Student: Which surface does this minibinder cover on its target, a DUF1934 domain-containing protein from Bacillota?

Target: MQQQVMISIRGEQEYEGTEKDVTEFVTEGTLTSTDYGYALEYDESALTGMEGTHTAFEIHPNSVSLVRTGRFHSQMIFERDKKHCSLYETPYGTMTLDIVTRTLRADLDETGGELEIRYAIEIEHQITGTSRFFIQVRQNTAAEAEKQNVKNGKGW

Starting binder: PKQVLRMNPRSILESISGEGASALASAIFFLPPEAVGIFVAARRTDDPEEKRRLTRELAEKLEKMQQ

Folding the sequences together gives this model.
Amino acid sequence: MQQQVMISIRGEQEYEGTEKDVTEFVTEGTLTSTDYGYALEYDESALTGMEGTHTAFEIHPNSVSLVRTGRFHSQMIFERDKKHCSLYETPYGTMTLDIVTRTLRADLDETGGELEIRYAIEIEHQITGTSRFFIQVRQNTAAEAEKQNVKNGKGW
Amino acid sequence: PKQVLRMNPRSILESISGEGASALASAIFFLPPEAVGIFVAARRTDDPEEKRRLTRELAEKLEKMQQ
């Protein structure tokens, strides 16, 4: 079952002794319920510098895969209690990323919810600080909810 | 589809010469691979002229994304 949703992604850098930076991204997309969990998907654009790329979060109870396909392709796996290594290709070369997941909380149902990932990225065996993704998913149904209330004829 | 992106390019650029590792963790999600590649190249180079050029190139790409 697929739903049209609004997706809010907030990325926070966590530094000791410095101001936190927050990056915010909001997009329309889809949430699909599957036997295995959820797929949260959207198209990239010129705004993100990745026009022609499709982005999917494949969400399972203990892991999330971030997959990009099309113009750019990549995969990053965030999994509780496991380190994942992936190749990250750029026009300037390919590098090895080790992804260390500190926490992963998925609180989603077929209508939306929240996903939180705290993680670090290790490049060439140098560990980074902790970063946090906080993702909120809401049905894009203000107009549909209003139509549904009218159709259901609440005694009027 | 309607999209909105808000980021602080100054902190990303400052991490080229400072505490850059955590800025990369956020940058790798939000930035296109070309920009991530420039960021990593700028941090790695020992050539001050090349580092300055790459930093300027990254700054220009980040500013375009803010429009």

Tutor: It covers a largely hydrophobic surface of strands and neighboring loops, pairing its own strand with target E24 and V26. Every statement here about structure or binding comes from computation, not experiment.

Student: Each trial mutates the incumbent, the best binder so far. What do A25L and E34A do?

Tutor: The design is predicted to bind better, and both mutations carry forward. In helix 2, leucine trades alanine's contact with target Y119 for I121, I123, T128 and G129, plausibly burying more hydrophobic surface. Position 34 still meets target P91. Neither mutation can take sole credit.

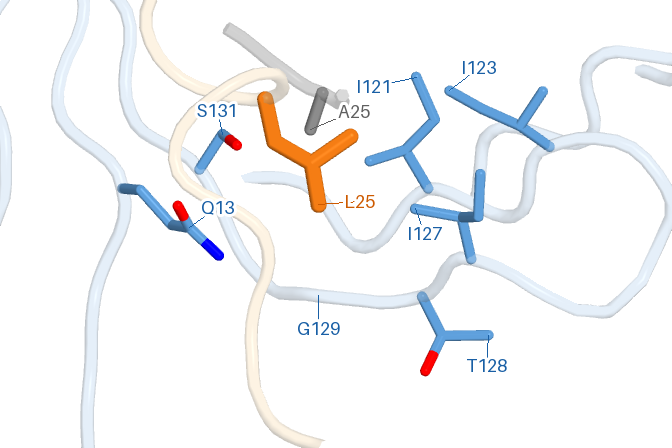
A25L near target I121 and I123, with the old side chain gray, the new orange and target residues blue. Dashes in these pictures mark polar contacts in a single prediction; only those that persist from model to model count as bonds in the text.

Student: What about L24V with F30M?

Tutor: Predicted binding is reduced. Position 24 grazes target I123 either way. In the loop after helix 2, methionine keeps target I9, T23 and F25 but loses F133, suggesting that a ring better suits this aromatic patch.

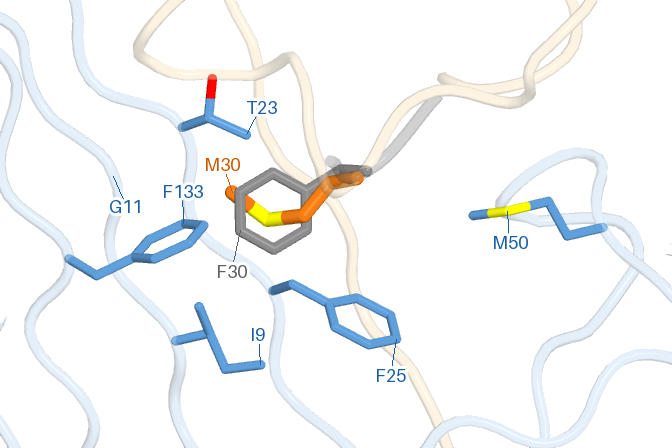
F30M among target I9, F25 and F133.

Student: And A23V with F29Y?

Tutor: A large predicted loss. Valine gives up position 23's backbone hydrogen bond to target Q13. At loop position 29, tyrosine loses target M76, F78, Y119 and I121, perhaps because its hydroxyl suits that greasy pocket poorly.

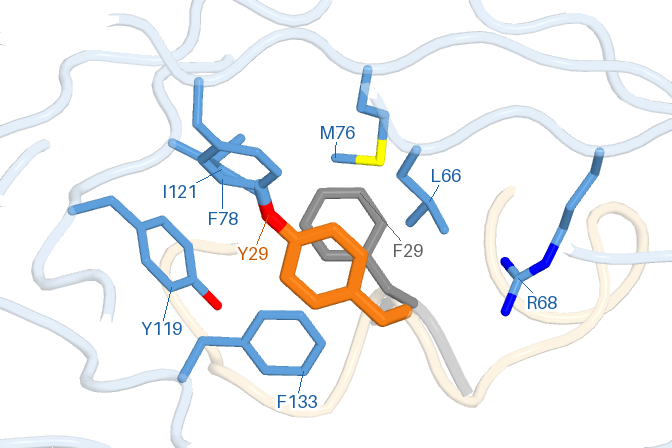
F29Y among target M76, F78 and Y119.

Student: How do R6Q and S22N fare?

Tutor: Predicted binding is essentially unchanged, so the incumbent stays. Strand position 6 pairs with target E24 through its backbone, which glutamine preserves. Asparagine adds a hydrogen bond to target T128's backbone without evident benefit.

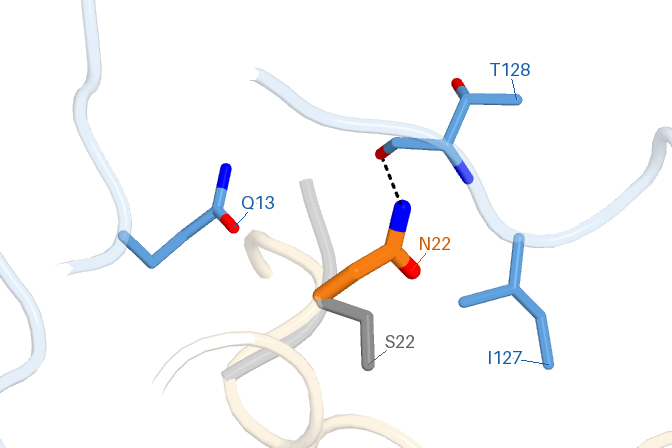
S22N beside target I127 and T128.

Student: What happens with S11R and A21D?

Tutor: The calculation finds little difference, and neither is kept. In helix 1, arginine turns a hydrogen bond with target D21 into a salt bridge. The new aspartate pairs its backbone with target T128, while binder A23 loses its bond to target Q13.

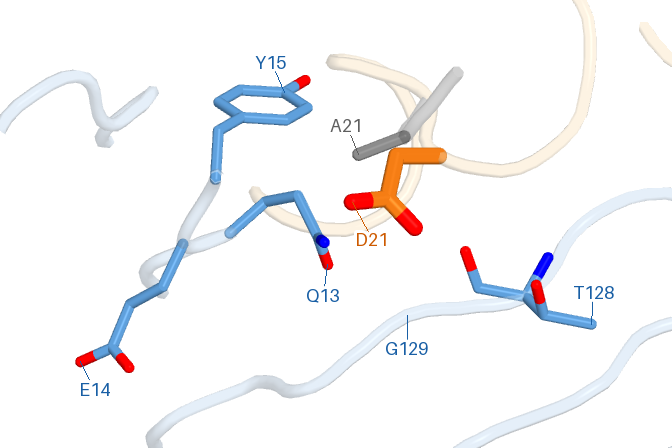
A21D beside target Y15 and T128.

Student: R6L with L31Q?

Tutor: These are strongly disfavored by the calculation. Leucine preserves the pairing with target E24, and loop position 31 only skims target M50 and Y88 before and after. The contacts don't explain so large an effect.

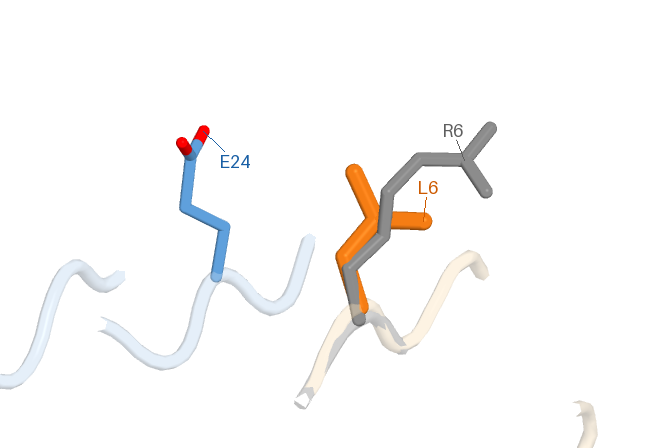
R6L opposite target E24.

Student: How about L25Y, A27Q and I38V?

Tutor: This design is predicted to bind worse. Tyrosine loses leucine's contacts with target I121 and G129, possibly a poorer fit of shape. Glutamine adds a hydrogen bond to target T23, and position 38 stays against target Y92.

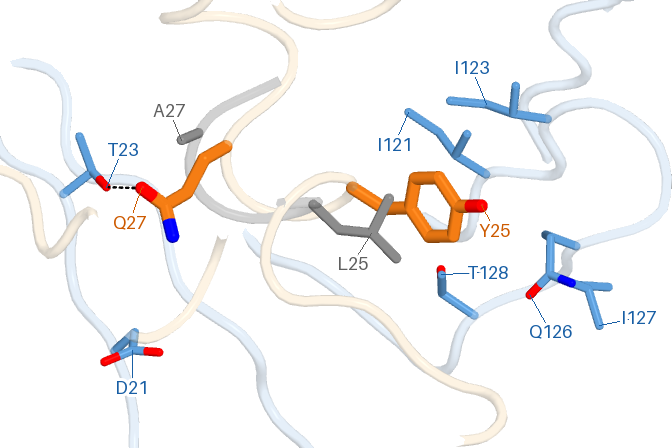
L25Y and A27Q near target T23, I121 and I123.

Student: What comes of N8E, L24Y and F29Y?

Tutor: They bring a large predicted loss. Glutamate at loop position 8 puts a negative charge near acidic target D21, and position 24 remains marginal. Tyrosine at 29 hydrogen-bonds to target Y42 but again leaves M76, F78, Y119 and I121, hinting that this pocket prefers phenylalanine.

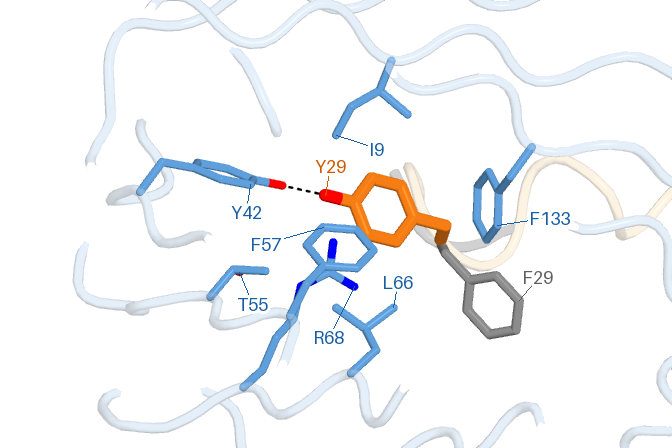
F29Y among target Y42, F57 and L66.

Student: And S26F with A27I?

Tutor: They are expected to reduce affinity sharply. In helix 2, serine hydrogen-bonds to target T23 through both side chain and backbone. Phenylalanine loses those bonds, and isoleucine loses alanine's contact with the same threonine. This helix face may lie too close for bulky residues.

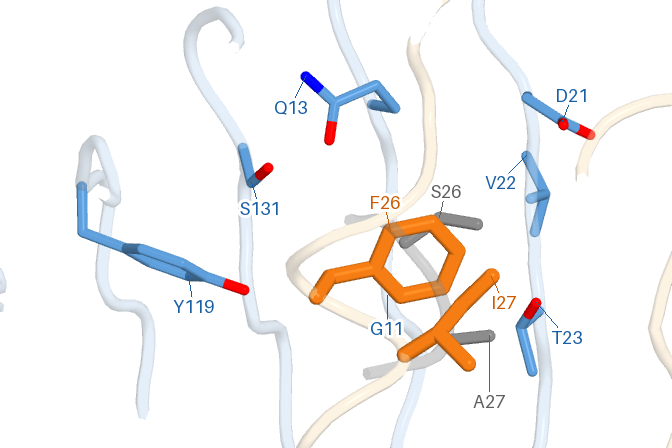
S26F and A27I near target Q13 and T23.

Student: What do L31R and R43E do?

Tutor: Predicted binding is greatly reduced, and the binder cannot be placed reliably. In the incumbent, leucine lies near target M50 and Y88, and helix 3's arginine rests on target I127. Burying a charge at 31 could be costly, but that is conjecture.

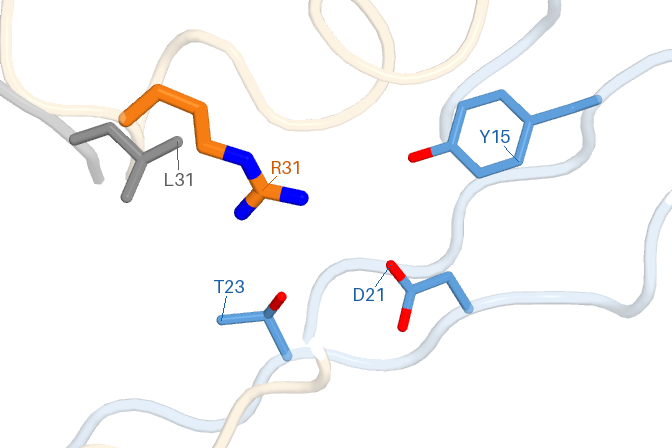
L31R with target Y15, D21 and T23.

Student: K2L, A21S and P33L?

Tutor: The calculation strongly disfavors them. Position 2 loses its backbone pairing with target E28, while 21 stays against target Y15. At the start of helix 3, replacing proline exchanges target F72 and T90 for M95, which may unsettle how the helix sits.

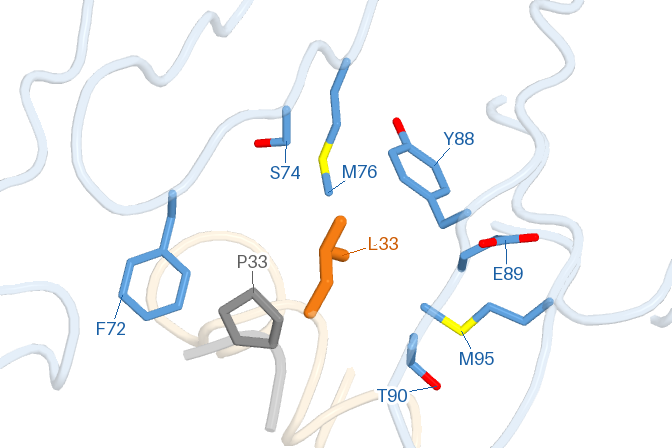
P33L among target F72, Y88, T90 and M95.

Student: What about Q3N, S26Y and G37S?

Tutor: The design is predicted to bind far worse. The shorter asparagine loses hydrogen bonds to target S45 and D43, and tyrosine loses those to target T23, again suggesting crowding at 26. The new serine in helix 3 bonds to target T90 without rescuing the combination.

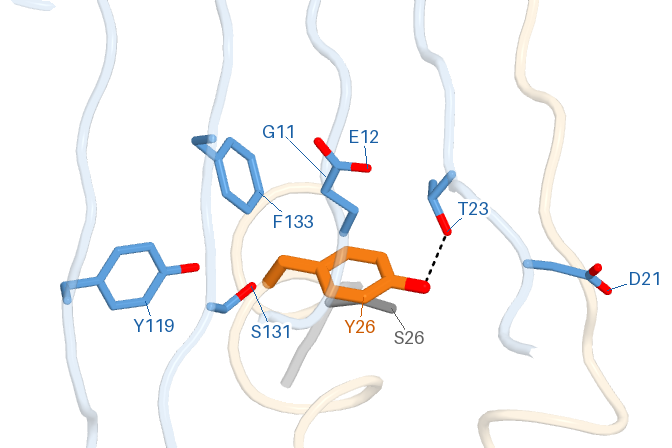
S26Y near target G11, T23 and F133.

Student: And K2M with Q3A?

Tutor: Predicted binding is about the same, leaving the incumbent in place. Position 2 loses its pairing with target E28, and alanine drops glutamine's hydrogen bonds to target T27, S45 and D43. These bonds seem dispensable, which points toward other causes in the previous two trials.

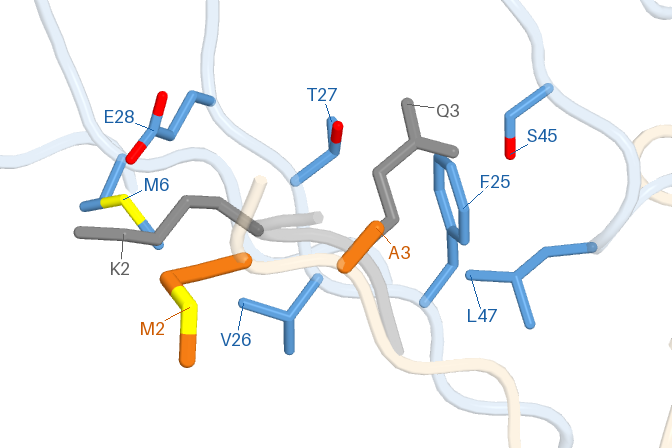
Q3A and K2M near target T27, E28 and S45.

Student: How do L25M, A27I and I28V fare?

Tutor: These helix 2 mutations bring a predicted loss. Methionine keeps target I121 but leaves I123, isoleucine loses target T23, and valine shifts from target I121 and I123 to M76 and Y88. Shape apparently matters even among hydrophobic residues.

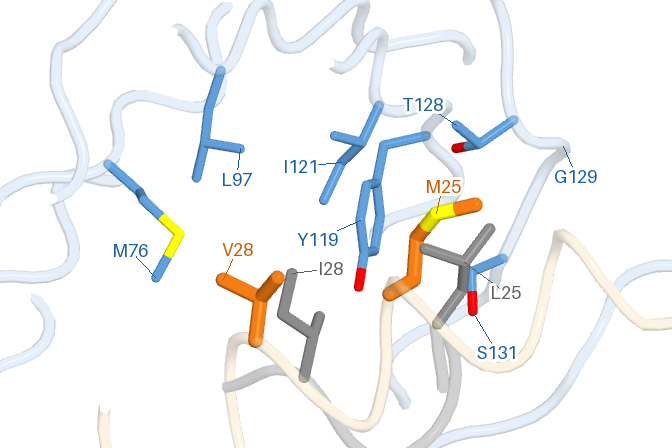
L25M and I28V near target M76, Y119 and I121.

Student: P32Q with M65V?

Tutor: They are expected to reduce affinity. Loop position 32 still meets target G49, and position 65 in helix 4 still meets target T48, so these contacts offer no explanation. Losing proline's rigidity is one possibility.

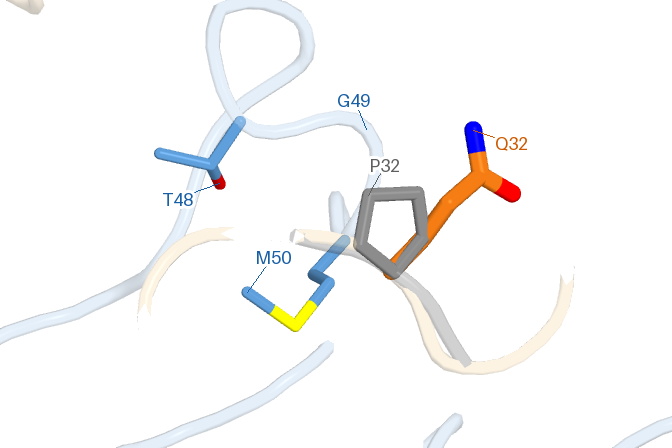
P32Q beside target T48, G49 and M50.

Student: What happens with K2H, Q3M and S26R?

Tutor: Predicted binding falls steeply. Histidine loses the pairing with target E28, and methionine replaces glutamine's hydrogen bonds with packing. Arginine reaches target D21's backbone but abandons T23, consistent with a need for something small at 26.

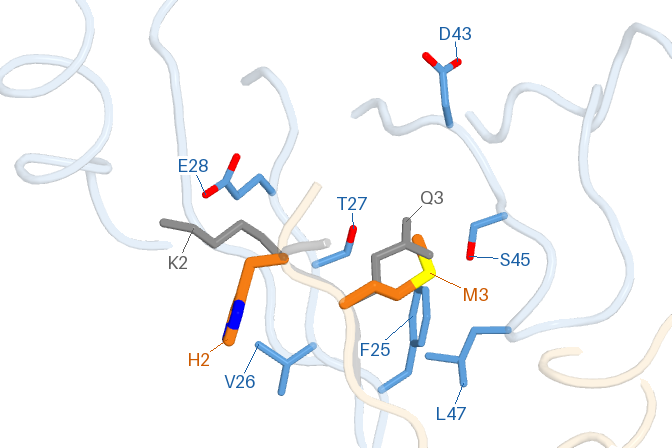
Q3M and K2H near target F25, T27 and E28.

Student: And R6Q, L25Q and A34S?

Tutor: The calculation disfavors them. Positions 6 and 34 keep their contacts. Glutamine at 25 gains hydrogen bonds, including to target T128 and S131, but binder S26 loses its bonds to target T23. The new bonds may not repay stripping water from an amide.

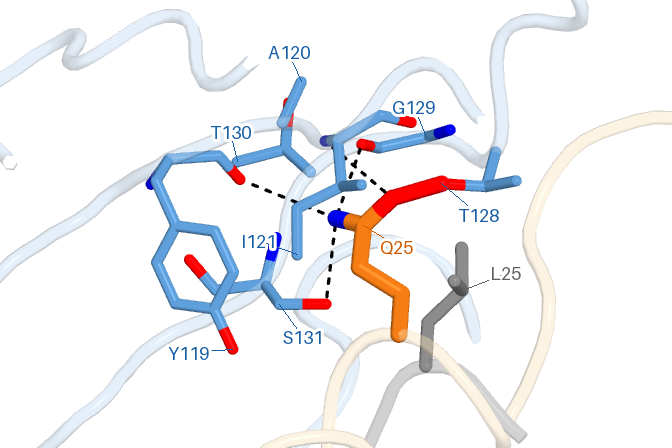
L25Q among target Y119, T128 and S131.

Student: What about S11R, S22G and A41L?

Tutor: Predicted binding is improved, and all three are kept. Arginine replaces serine's hydrogen bond with salt bridges to target E19 and D21. Position 22, formerly in light contact, bonds through its backbone to target Y15, and leucine in helix 3 just reaches target Y92. S11R brings no predicted gain alongside A21D, so it cannot simply take the credit.

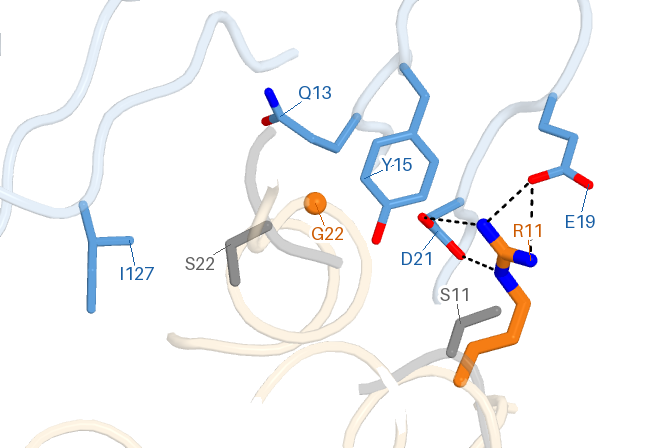
S11R and S22G near target Y15, E19 and D21.

Student: P1S with V4Y?

Tutor: Expected affinity hardly moves, so neither is adopted. Serine gains contact with target E28, and tyrosine lies against target V26 while keeping the strand pairing. Binder R11 loses its bridge to target E19.

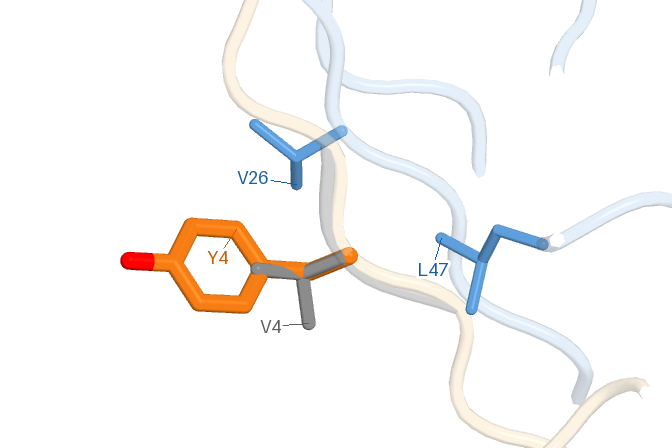
V4Y near target V26 and L47.

Student: Which design is best overall?

Tutor: The one carrying S11R, S22G, A25L, E34A and A41L. It is predicted to bind far better than the start, with a confidently modelled interface.

Final binder: PKQVLRMNPRRILESISGEGAGALLSAIFFLPPAAVGIFVLARRTDDPEEKRRLTRELAEKLEKMQQ

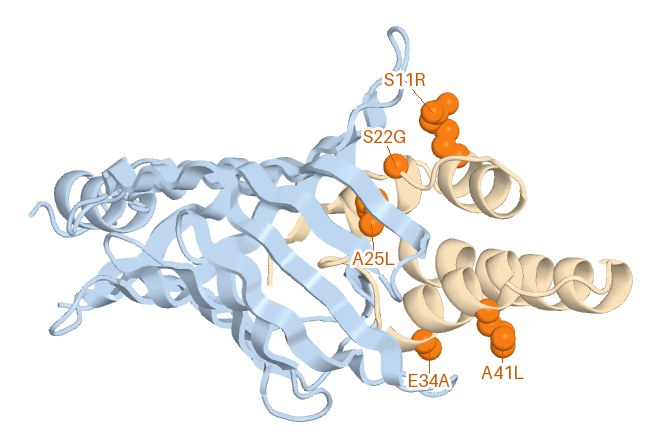
The final complex, with the target pale blue, the binder pale orange and side chains that differ from the start as orange spheres.

Student: What does this target want from a binder?

Tutor: The predictions favor a closely fitted hydrophobic center: binder L25 and I28 against target I121 and I123, and phenylalanines at 29 and 30 around target F133. They favor small residues facing target T23, serine at 26 and alanine at 27, and keeping binder L31, P32 and P33. At the edge, the binder's strand pairs through its backbone and tolerates several side chain changes, while arginine at 11 complements acidic target E19 and D21.

Because the mutations come in groups, these preferences are inferences. The calculations discourage bulk at 26 and 27, tyrosine at 29, polar residues at 31, and trading leucine's fit at 25 for extra hydrogen bonds.